The target is the DUF1292 domain-containing protein from Negativicoccus succinicivorans.

Target sequence: MNDTEVKERLAELGVVETEAEDEVLLVQDFADGRYAVITDSEGRAPETFAEELYWTLYADDGEFLWTVTIQDGAALADLLAAGAGDEDLITRMSDLRAKNTEEFLNRQ

Starting nanobody, numbered sequentially along its chain: QVQLQESGGGLVQPGGSLRLSCAASGFDISTNDMYWVRQAPEKGLEWVSTIIFDTDKTYYKESVKGRFTVSRDNAKNTLYLQMNSLKPEDAAQYYCATGSLIGGKIYLSYRGQGTQVTVSS

The two are predicted to dock like this:
């Protein structure tokens, strides 16, 4: 799946491009007012979806909650497509975050 | 406003014990992975321990495993580090922090001012 196909699929799954000053952000809103921002490793909109992406959850007032590393844009789209609503998706993202962190810490 | 305040450091003899506390405000430790890190003079930050917020699983640097115990009291929004059998190499400024794994690295988002642990006879 190329970058154009991934962007189209993410848009169909509710990921919205939002302009903020001199940048475009990829944002996903949830019904309870929380939102996620999808970035590259520098915290900016990804220039490619073939590399690692970062899905960061924020509270409705903008407070940082946590972030999870996603393998690439296709994996992100698959995660979004498999959800059975906001709570299910956020739980699965948190489970992935914990698994990734625990695997890293076990190698230290 | 997010704040982390470490306390409980001090001077102890080798083999002694200390309990560090980290009082958090402005965010909820029950929804954040919490870290203890330390820094000895002329050295970089060294990871010590982590508690995973959604599983309460704990992880330790090998050199402190079995001697240190991380814990938290979510109702008090406070993180603890029980340090037993202290050694001279444990002497450092200890910090609590929030952090995330990004691109194979742990990035600390908030960190307190630290508390000093000194181990000498």
């Amino acid at each position: 799946m190329n970058d154009t196909e991934v962007k189209e699929r993410l848009a169909e799954l509710g990921v919205v491009e939002t302009e903020a000053e001199d940048e475009v952000l990829l944002v996903q809103d949830f019904a309870d007012g929380r939102y996620a921002v999808i970035t590259d490793s520098e915290g900016r909109a990804p220039e490619t979806f073939a590399e690692e992406l970062y899905w960061t959850l924020y509270a409705d007032d903008g407070e940082f909650l946590w972030t999870v590393t996603i393998q690439d844009g296709a994996a992100l789209a698959d995660l979004l497509a498999a959800g059975a609503g906001d709570e299910d998706l956020i739980t699965r993202m948190s489970d992935l975050r914990a698994k990734n962190t625990e695997e890293f810490l076990n190698r230290q | 406003q997010v704040q982390l305040q470490e306390s409980g450091g001090g001077l102890v003899q080798p083999g002694g014990s200390l309990r560090l506390s980290c009082a958090a405000s402005g965010f909820d430790i029950s929804t954040n992975d919490m870290y203890w890190v330390r820094q000895a003079p002329e050295k970089g930050l060294e990871w010590v321990s982590t508690i995973i917020f959604d599983t309460d699983k704990t992880y330790y640097k090998e050199s402190v495993k079995g001697r240190f115990t991380v814990s938290r009291d979510n109702a008090k929004n406070t993180l603890y580090l029980q340090m037993n059998s202290l050694k001279p190499e444990d002497a450092a400024q200890y910090y609590c922090a929030t952090g995330s794994l990004i691109g194979g690295k742990i990035y600390l988002s908030y960190r307190g001012q630290g508390t000093q642990v000194t181990v000498s006879s």

Every structure and effect described here comes from a computer prediction of the interface, not from a measurement.

Q: Does tyrosine in place of the binder's Ile52 leave binding intact?

A: No, it is predicted to impair binding severely. Ile52, in CDR2, rests against the target's Ala98, Thr101 and Glu102, along a helix. With tyrosine there is no reliable placement of the binder, perhaps because the ring needs more room than the helix allows. The starting sequence remains the working design.

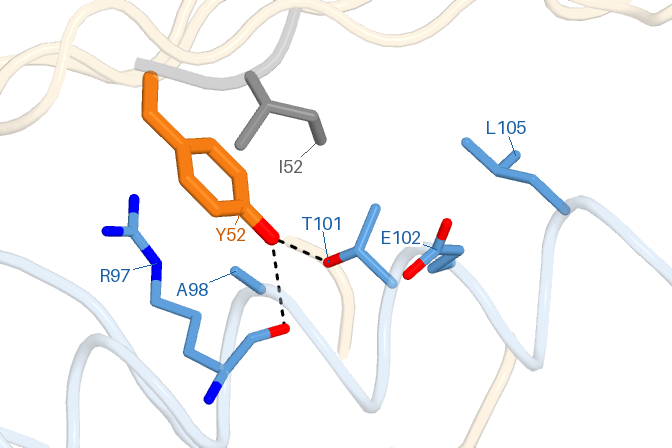
Tyrosine (orange) in place of Ile52 (gray), with target residues Arg97, Ala98, Thr101, Glu102 and Leu105 in blue. Each close-up shows one of several predicted models, with close polar atoms joined by dashes; the text counts only contacts that most of the models share.

Q: Histidine in place of Ser100: keep or toss?

A: Toss; predicted binding is much worse. Ser100, in CDR3, only grazes the target's Phe64, and the histidine design has no dependable pose. Losing so light a contact does not explain so large a drop.

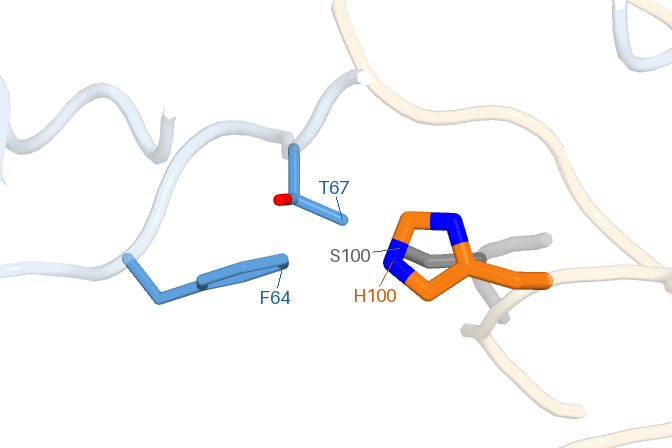
Histidine in place of Ser100, overlaid on the earlier pose near target Phe64 and Thr67.

Q: How do phenylalanine in place of Ile102 and leucine in place of Ile106 alter the interaction?

A: The modelled interaction is diminished, and neither is kept. In CDR3, Ile102 lies against the target's strand residues Tyr54 and Thr67, while Ile106 meets its Phe104. Both replacements are hydrophobic, so shape may be the trouble, though either could be responsible.

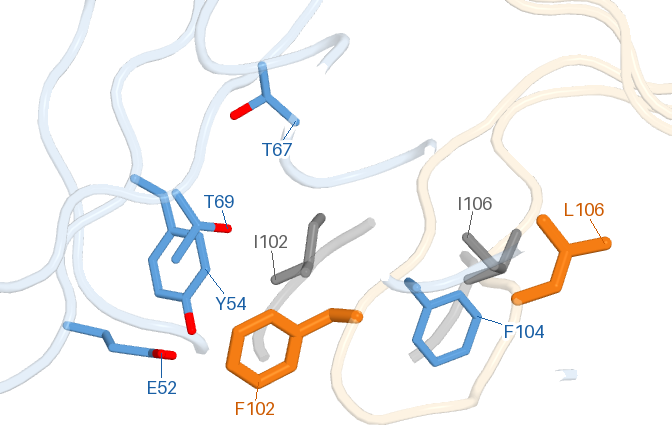
Phenylalanine for Ile102 and leucine for Ile106, overlaid on the earlier pose near target Tyr54, Thr67 and Phe104.

Q: Does binding survive phenylalanine in place of both Asp54 and Ile102?

A: It is predicted to weaken, so both are dropped. Asp54, in CDR2, forms a hydrogen bond with the target's Ser94 and a salt bridge with its Arg97, although it also sits near the like-charged Asp95. Phenylalanine can make neither bond, which may outweigh any relief from repulsion, but its effect cannot be separated from the mutation at 102.

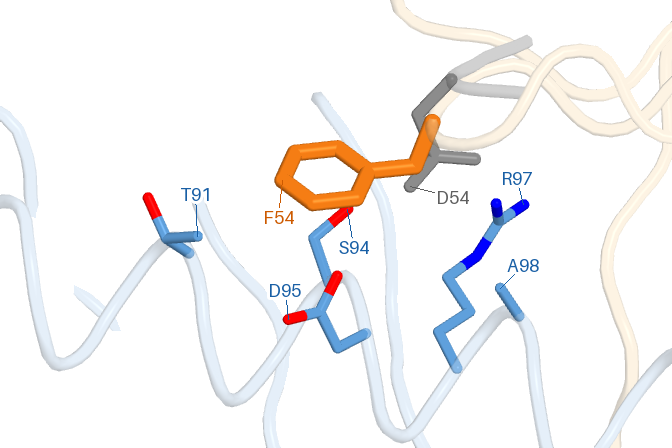
Phenylalanine in place of Asp54, near target Ser94, Asp95 and Arg97.

Q: Serine in place of Tyr35 and glutamine in place of Lys57: keep or toss?

A: Either; predicted binding is about the same, and the working design stays as it is. Tyr35's faint touch on the target's Thr101 disappears, as does Lys57's salt bridge to its Glu102. The binder shifts, with Asp33, Ile52 and Phe53 letting go of target Arg97, Thr101 and Trp66, respectively. In exchange, Val2 and Phe27 reach target Phe64, and Thr31 makes a backbone hydrogen bond to Arg97. The gains and losses appear to cancel.

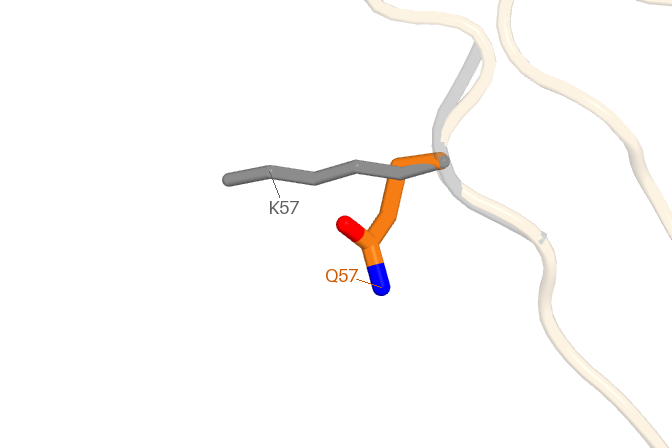
Glutamine in place of Lys57, with the old binder overlaid on the new pose and no target residue near enough to draw.

Q: What do threonine in place of Asp28 and leucine in place of Ile52 do to the interaction?

A: They diminish it in the prediction and are set aside. Asp28, in CDR1, has no consistent target partner, so suspicion falls on position 52. Leucine matches isoleucine in size but branches differently, and may fit the target helix less well. The pair does not isolate that effect.

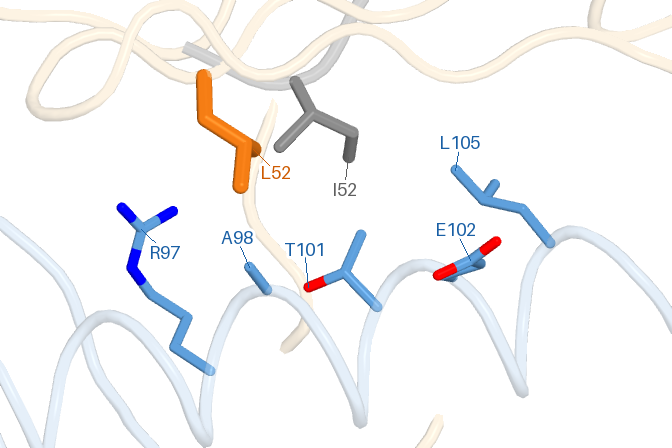
Leucine in place of Ile52, near target Ala98, Thr101 and Glu102.

Q: Do tyrosine in place of Asn32 and tryptophan in place of Ile52 leave binding intact?

A: No, computed binding falls sharply, and neither is retained. Asn32 makes no steady contact in the working design, whereas tryptophan puts a bulky double ring where Ile52 meets the target helix. Crowding would agree with the earlier tyrosine result at 52, though the mutation at 32 may contribute.

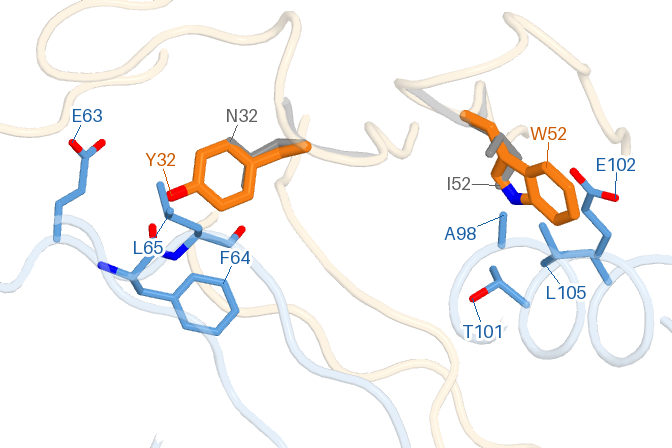
Tryptophan for Ile52 and tyrosine for Asn32, overlaid on the earlier pose near target Phe64, Leu65, Ala98 and Thr101.

Q: Aspartate in place of Ser109: keep or toss?

A: Toss; binding is expected to worsen greatly. The mutation adds a negative charge to CDR3 and leaves the binder's placement uncertain. Ser109 has no lasting contact with the target, so the contacts offer no explanation.

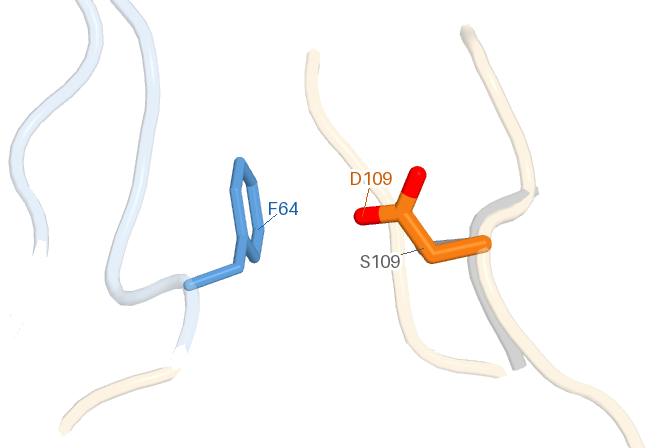
Aspartate in place of Ser109, overlaid on the earlier pose near target Phe64.

Q: How do isoleucine in place of Thr31 and phenylalanine in place of Ile102 alter the interaction?

A: The predicted interaction is enhanced, and both enter the working design. Position 31, in CDR1, has no steady contact before or after. Phe102 stays against the target's Tyr54 and trades its Thr67 for Ser41, while Lys57 loses its salt bridge to target Glu102 and Tyr59 parts from target Asn106. An aromatic ring may suit Tyr54, but Phe102 also appears in two less successful pairs, so it cannot take the credit alone.

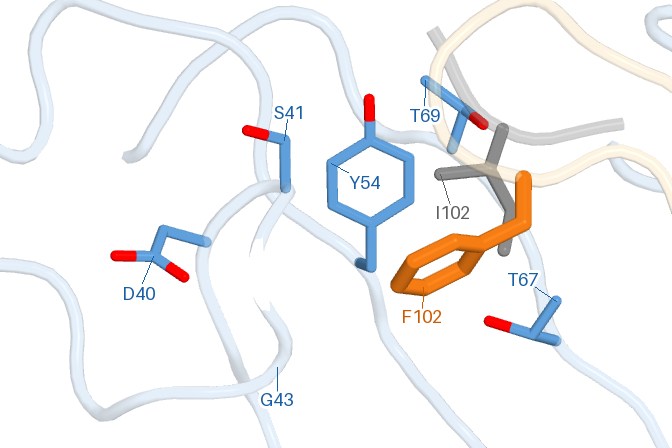
Phenylalanine in place of Ile102, near target Ser41, Tyr54 and Thr67.

Q: Is binding preserved with isoleucine back in place of Phe102 and leucine in place of Ile106?

A: No, modelled binding is impaired, so Phe102 and Ile106 stay. This design removes the ring lying against the target's Ser41 and Tyr54 and reshapes the side chain on its Phe104. Both designs containing Leu106 lose ground, which suggests a preference for isoleucine there without proving it.

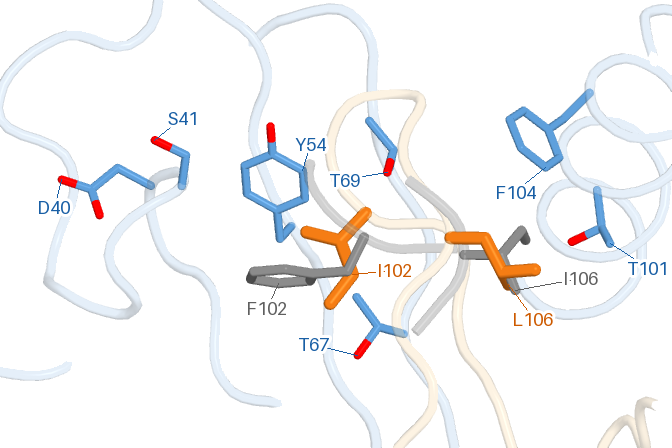
Isoleucine for Phe102 and leucine for Ile106, near target Ser41, Tyr54 and Phe104.

Q: Tyrosine in place of Ile52, now alongside Ile31 and Phe102: keep or toss?

A: Toss; predicted binding again worsens drastically. Ile52 still sits against the target's Ala98 and Thr101, and the mutations in the other loops apparently make no extra room for a ring.

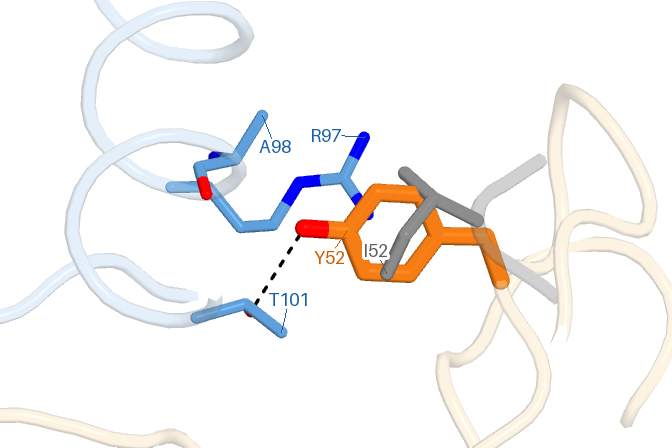
Tyrosine in place of Ile52, near target Arg97, Ala98 and Thr101.

Q: How does the interaction respond to phenylalanine in place of Ser100 and isoleucine in place of Leu101?

A: It is predicted to weaken, and both are discarded. The binder's Ser100 brushes target Phe64 and Thr67, while its Leu101 nestles against target Asn100 and Phe104. Trading a small polar group for a nonpolar ring, or moving the branch point next door, could upset this fit. With no trustworthy pose, the cause stays open.

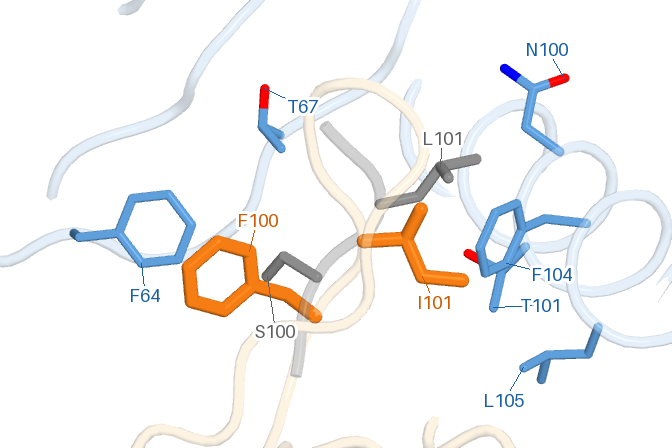
Phenylalanine for Ser100 and isoleucine for Leu101, near target Phe64, Thr67, Asn100 and Phe104.

Q: Does arginine in place of Gly103 leave binding intact?

A: No, it badly impairs computed binding, and glycine stays. Gly103 just skims the target's Tyr54. CDR3 may rely on glycine's small size or backbone freedom here, and a long, charged arginine offers neither.

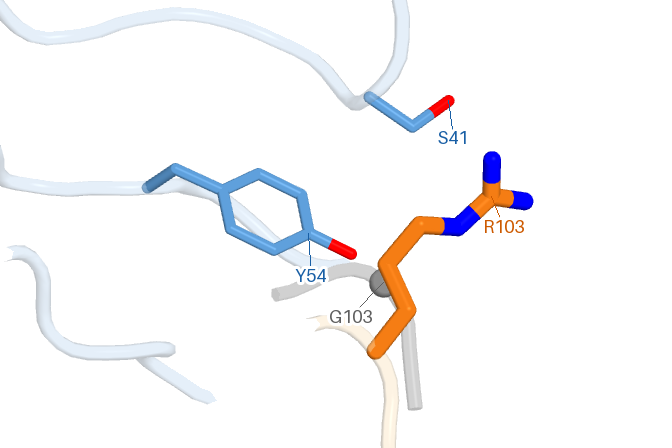
Arginine in place of Gly103, near target Ser41 and Tyr54.

Q: Tyrosine in place of Thr50 and leucine in place of Gly103: keep or toss?

A: Toss; modelled binding is far weaker. Thr50, in CDR2, presses on the target's Leu105, and Gly103 lies beside its Tyr54. Both mutations add bulk where a small residue meets the target, so crowding at either site is plausible.

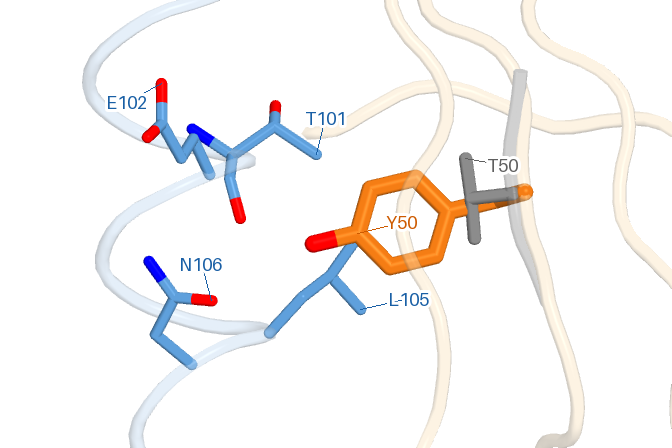
Tyrosine in place of Thr50, overlaid on the earlier pose near target Thr101, Glu102, Leu105 and Asn106.

Q: How do histidine in place of Ser100 and valine in place of Leu101 alter the interaction?

A: The predicted interaction is greatly enhanced, and both join the working design. Where serine only brushes the target, His100 lies against its Tyr54, Thr67, Val68 and Thr69, hydrogen bonding to both the backbone and side chain of Thr69. A flat ring with polar nitrogens seems well suited to this strand surface. Val101 retains leucine's contacts with target Asn100 and Phe104 and adds target Thr101.

The binder also shifts. Val2 and Phe27 settle on target Phe64, and Ile31 on target Leu65, while Asp33, Phe53 and Asp54 lose their respective links to target Arg97, Trp66 and Ser94. Since histidine alone fares very poorly in the starting sequence, its value probably depends on Val101, Ile31, Phe102 or some combination of them.

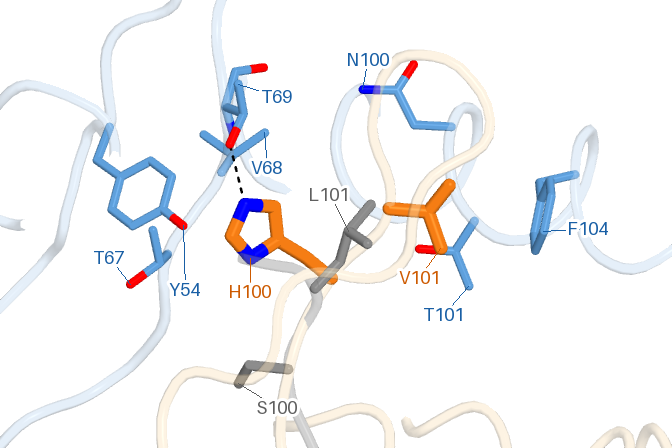
Histidine for Ser100 and valine for Leu101, near target Tyr54, Thr67, Thr69, Asn100 and Phe104.

Q: Do glutamine in place of Tyr35 and arginine in place of Tyr110 leave binding intact?

A: No, binding is expected to suffer heavily, so both tyrosines stay. Tyr35 scarcely reaches the target's Thr101, but Tyr110, in CDR3, leans on its Phe64. A charged side chain may be a poorer partner for that hydrophobic ring, although the loss of Tyr35 could matter too.

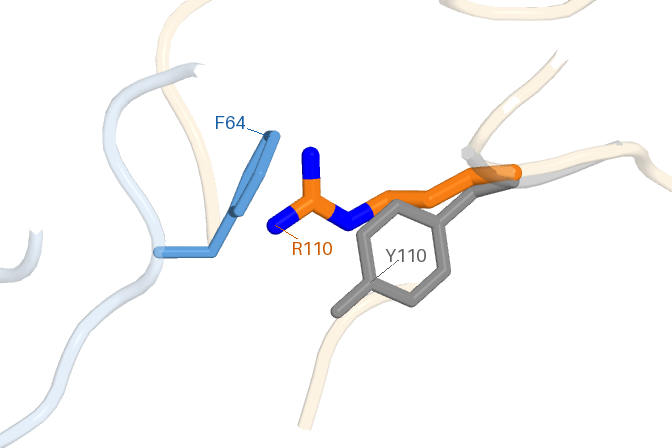
Arginine in place of Tyr110, overlaid on the earlier pose near target Phe64.

Q: Phenylalanine in place of His100 and isoleucine in place of Phe102: keep or toss?

A: Toss; predicted binding drops steeply. Phenylalanine preserves a ring at 100 but lacks the nitrogens to hydrogen bond with the target's Thr69. Isoleucine shortens the reach of position 102, which now spans target Glu52, Thr69 and Gln71. Either loss could loosen the hold on this strand.

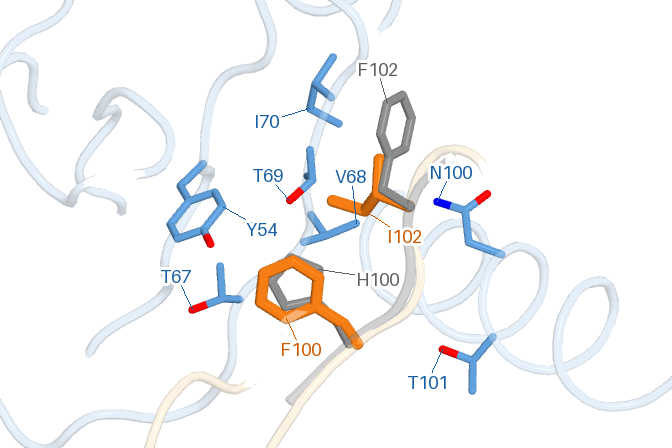
Phenylalanine for His100 and isoleucine for Phe102, overlaid on the earlier pose near target Tyr54, Thr67, Val68 and Thr69.

Q: What do lysine in place of Gly26 and leucine in place of Tyr110 do to the interaction?

A: The computed interaction is strongly diminished, and neither is carried forward. Gly26, in CDR1, lightly touches the target's Glu63 and Phe64. Lysine might attract that glutamate, but it sacrifices glycine's flexibility, while leucine removes an aromatic partner of Phe64. Both designs lacking Tyr110 fare badly, hinting that its ring matters, though neither changes it alone.

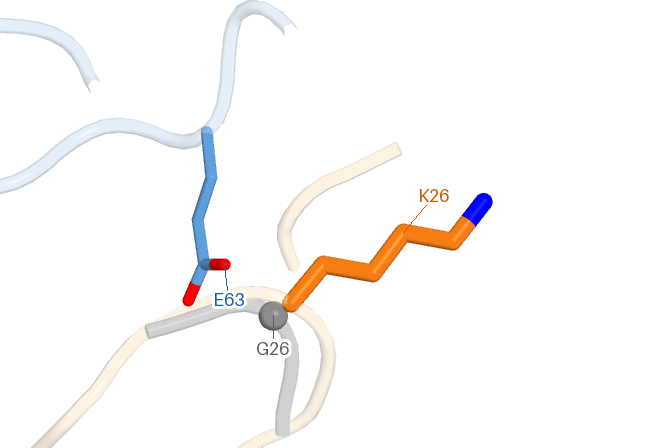
Lysine in place of Gly26, near target Glu63.

Q: Does lysine in place of Tyr107 leave binding intact?

A: Yes, and it is predicted to improve it, so lysine is kept. Tyr107, in CDR3, hydrogen bonds to the target's Glu52 and rests on its Tyr54. Lys107 gives up that packing and forms a salt bridge with Glu52, suggesting that this acidic loop residue favors an opposite charge. The binder's Asp54 also no longer sits close to the like-charged target Glu102, which may help.

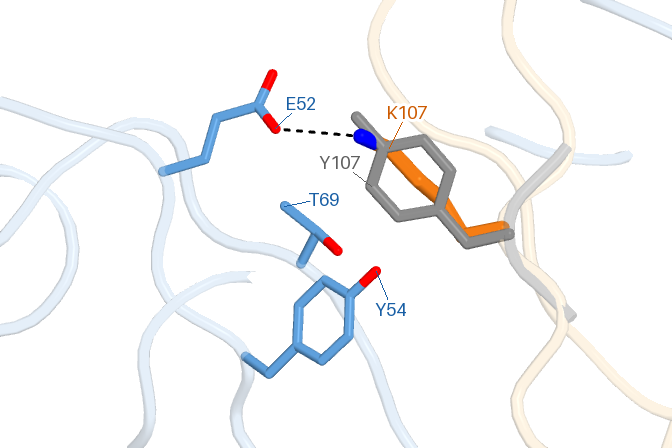
Lysine in place of Tyr107, near target Glu52, Tyr54 and Thr69.

The best design overall carries Ile31, His100, Val101, Phe102 and Lys107. Its interface is confidently modelled, and its predicted binding is far better than that of the starting nanobody.

Final sequence: QVQLQESGGGLVQPGGSLRLSCAASGFDISINDMYWVRQAPEKGLEWVSTIIFDTDKTYYKESVKGRFTVSRDNAKNTLYLQMNSLKPEDAAQYYCATGHVFGGKIKLSYRGQGTQVTVSS

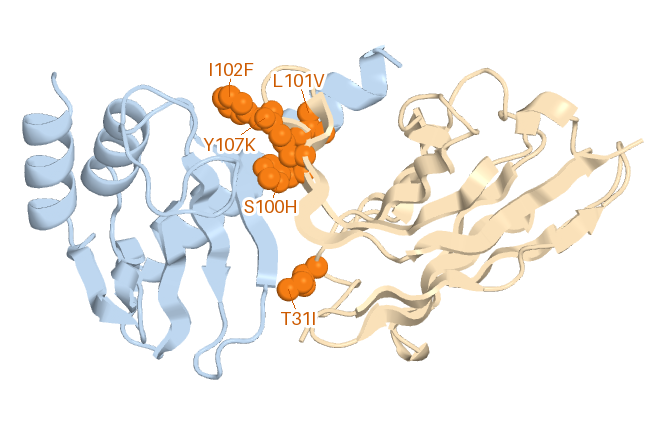
The whole final complex, with the target pale blue, the binder pale orange and the side chains that differ from the start as orange spheres.

For this target, the predictions favor a CDR3 that reaches both the strands and the helix. On the strand side, they favor histidine at 100 to pack and hydrogen bond at target Thr69, an aromatic ring at 102, and a positive charge at 107 opposite target Glu52. On the helix side, the branched hydrophobic Val101 and Ile106 cover target Phe104. His100 is favored in the company of Ile31, Val101 and Phe102, so these are best treated as a set.

Two hydrophobic patches complete the modelled interface. The binder's Val2, Phe27 and Tyr110 gather around target Phe64, with Ile31 packing against the adjacent Leu65 and Asn32 hydrogen bonding to its backbone. The binder's Trp47, Thr50 and Tyr59 surround target Leu105, and Tyr59 also hydrogen bonds to target Asn106. Target Arg97 is met by Phe53 and a backbone hydrogen bond from Ile31.

The predictions argue most directly against tyrosine at binder position 52, arginine at 103 and aspartate at 109. Less certainly, because the evidence comes from paired mutations, they also discourage other replacements of Ile52 or Gly103, added bulk at 50, phenylalanine at 100, leucine at 106 and loss of the aromatic ring at 110.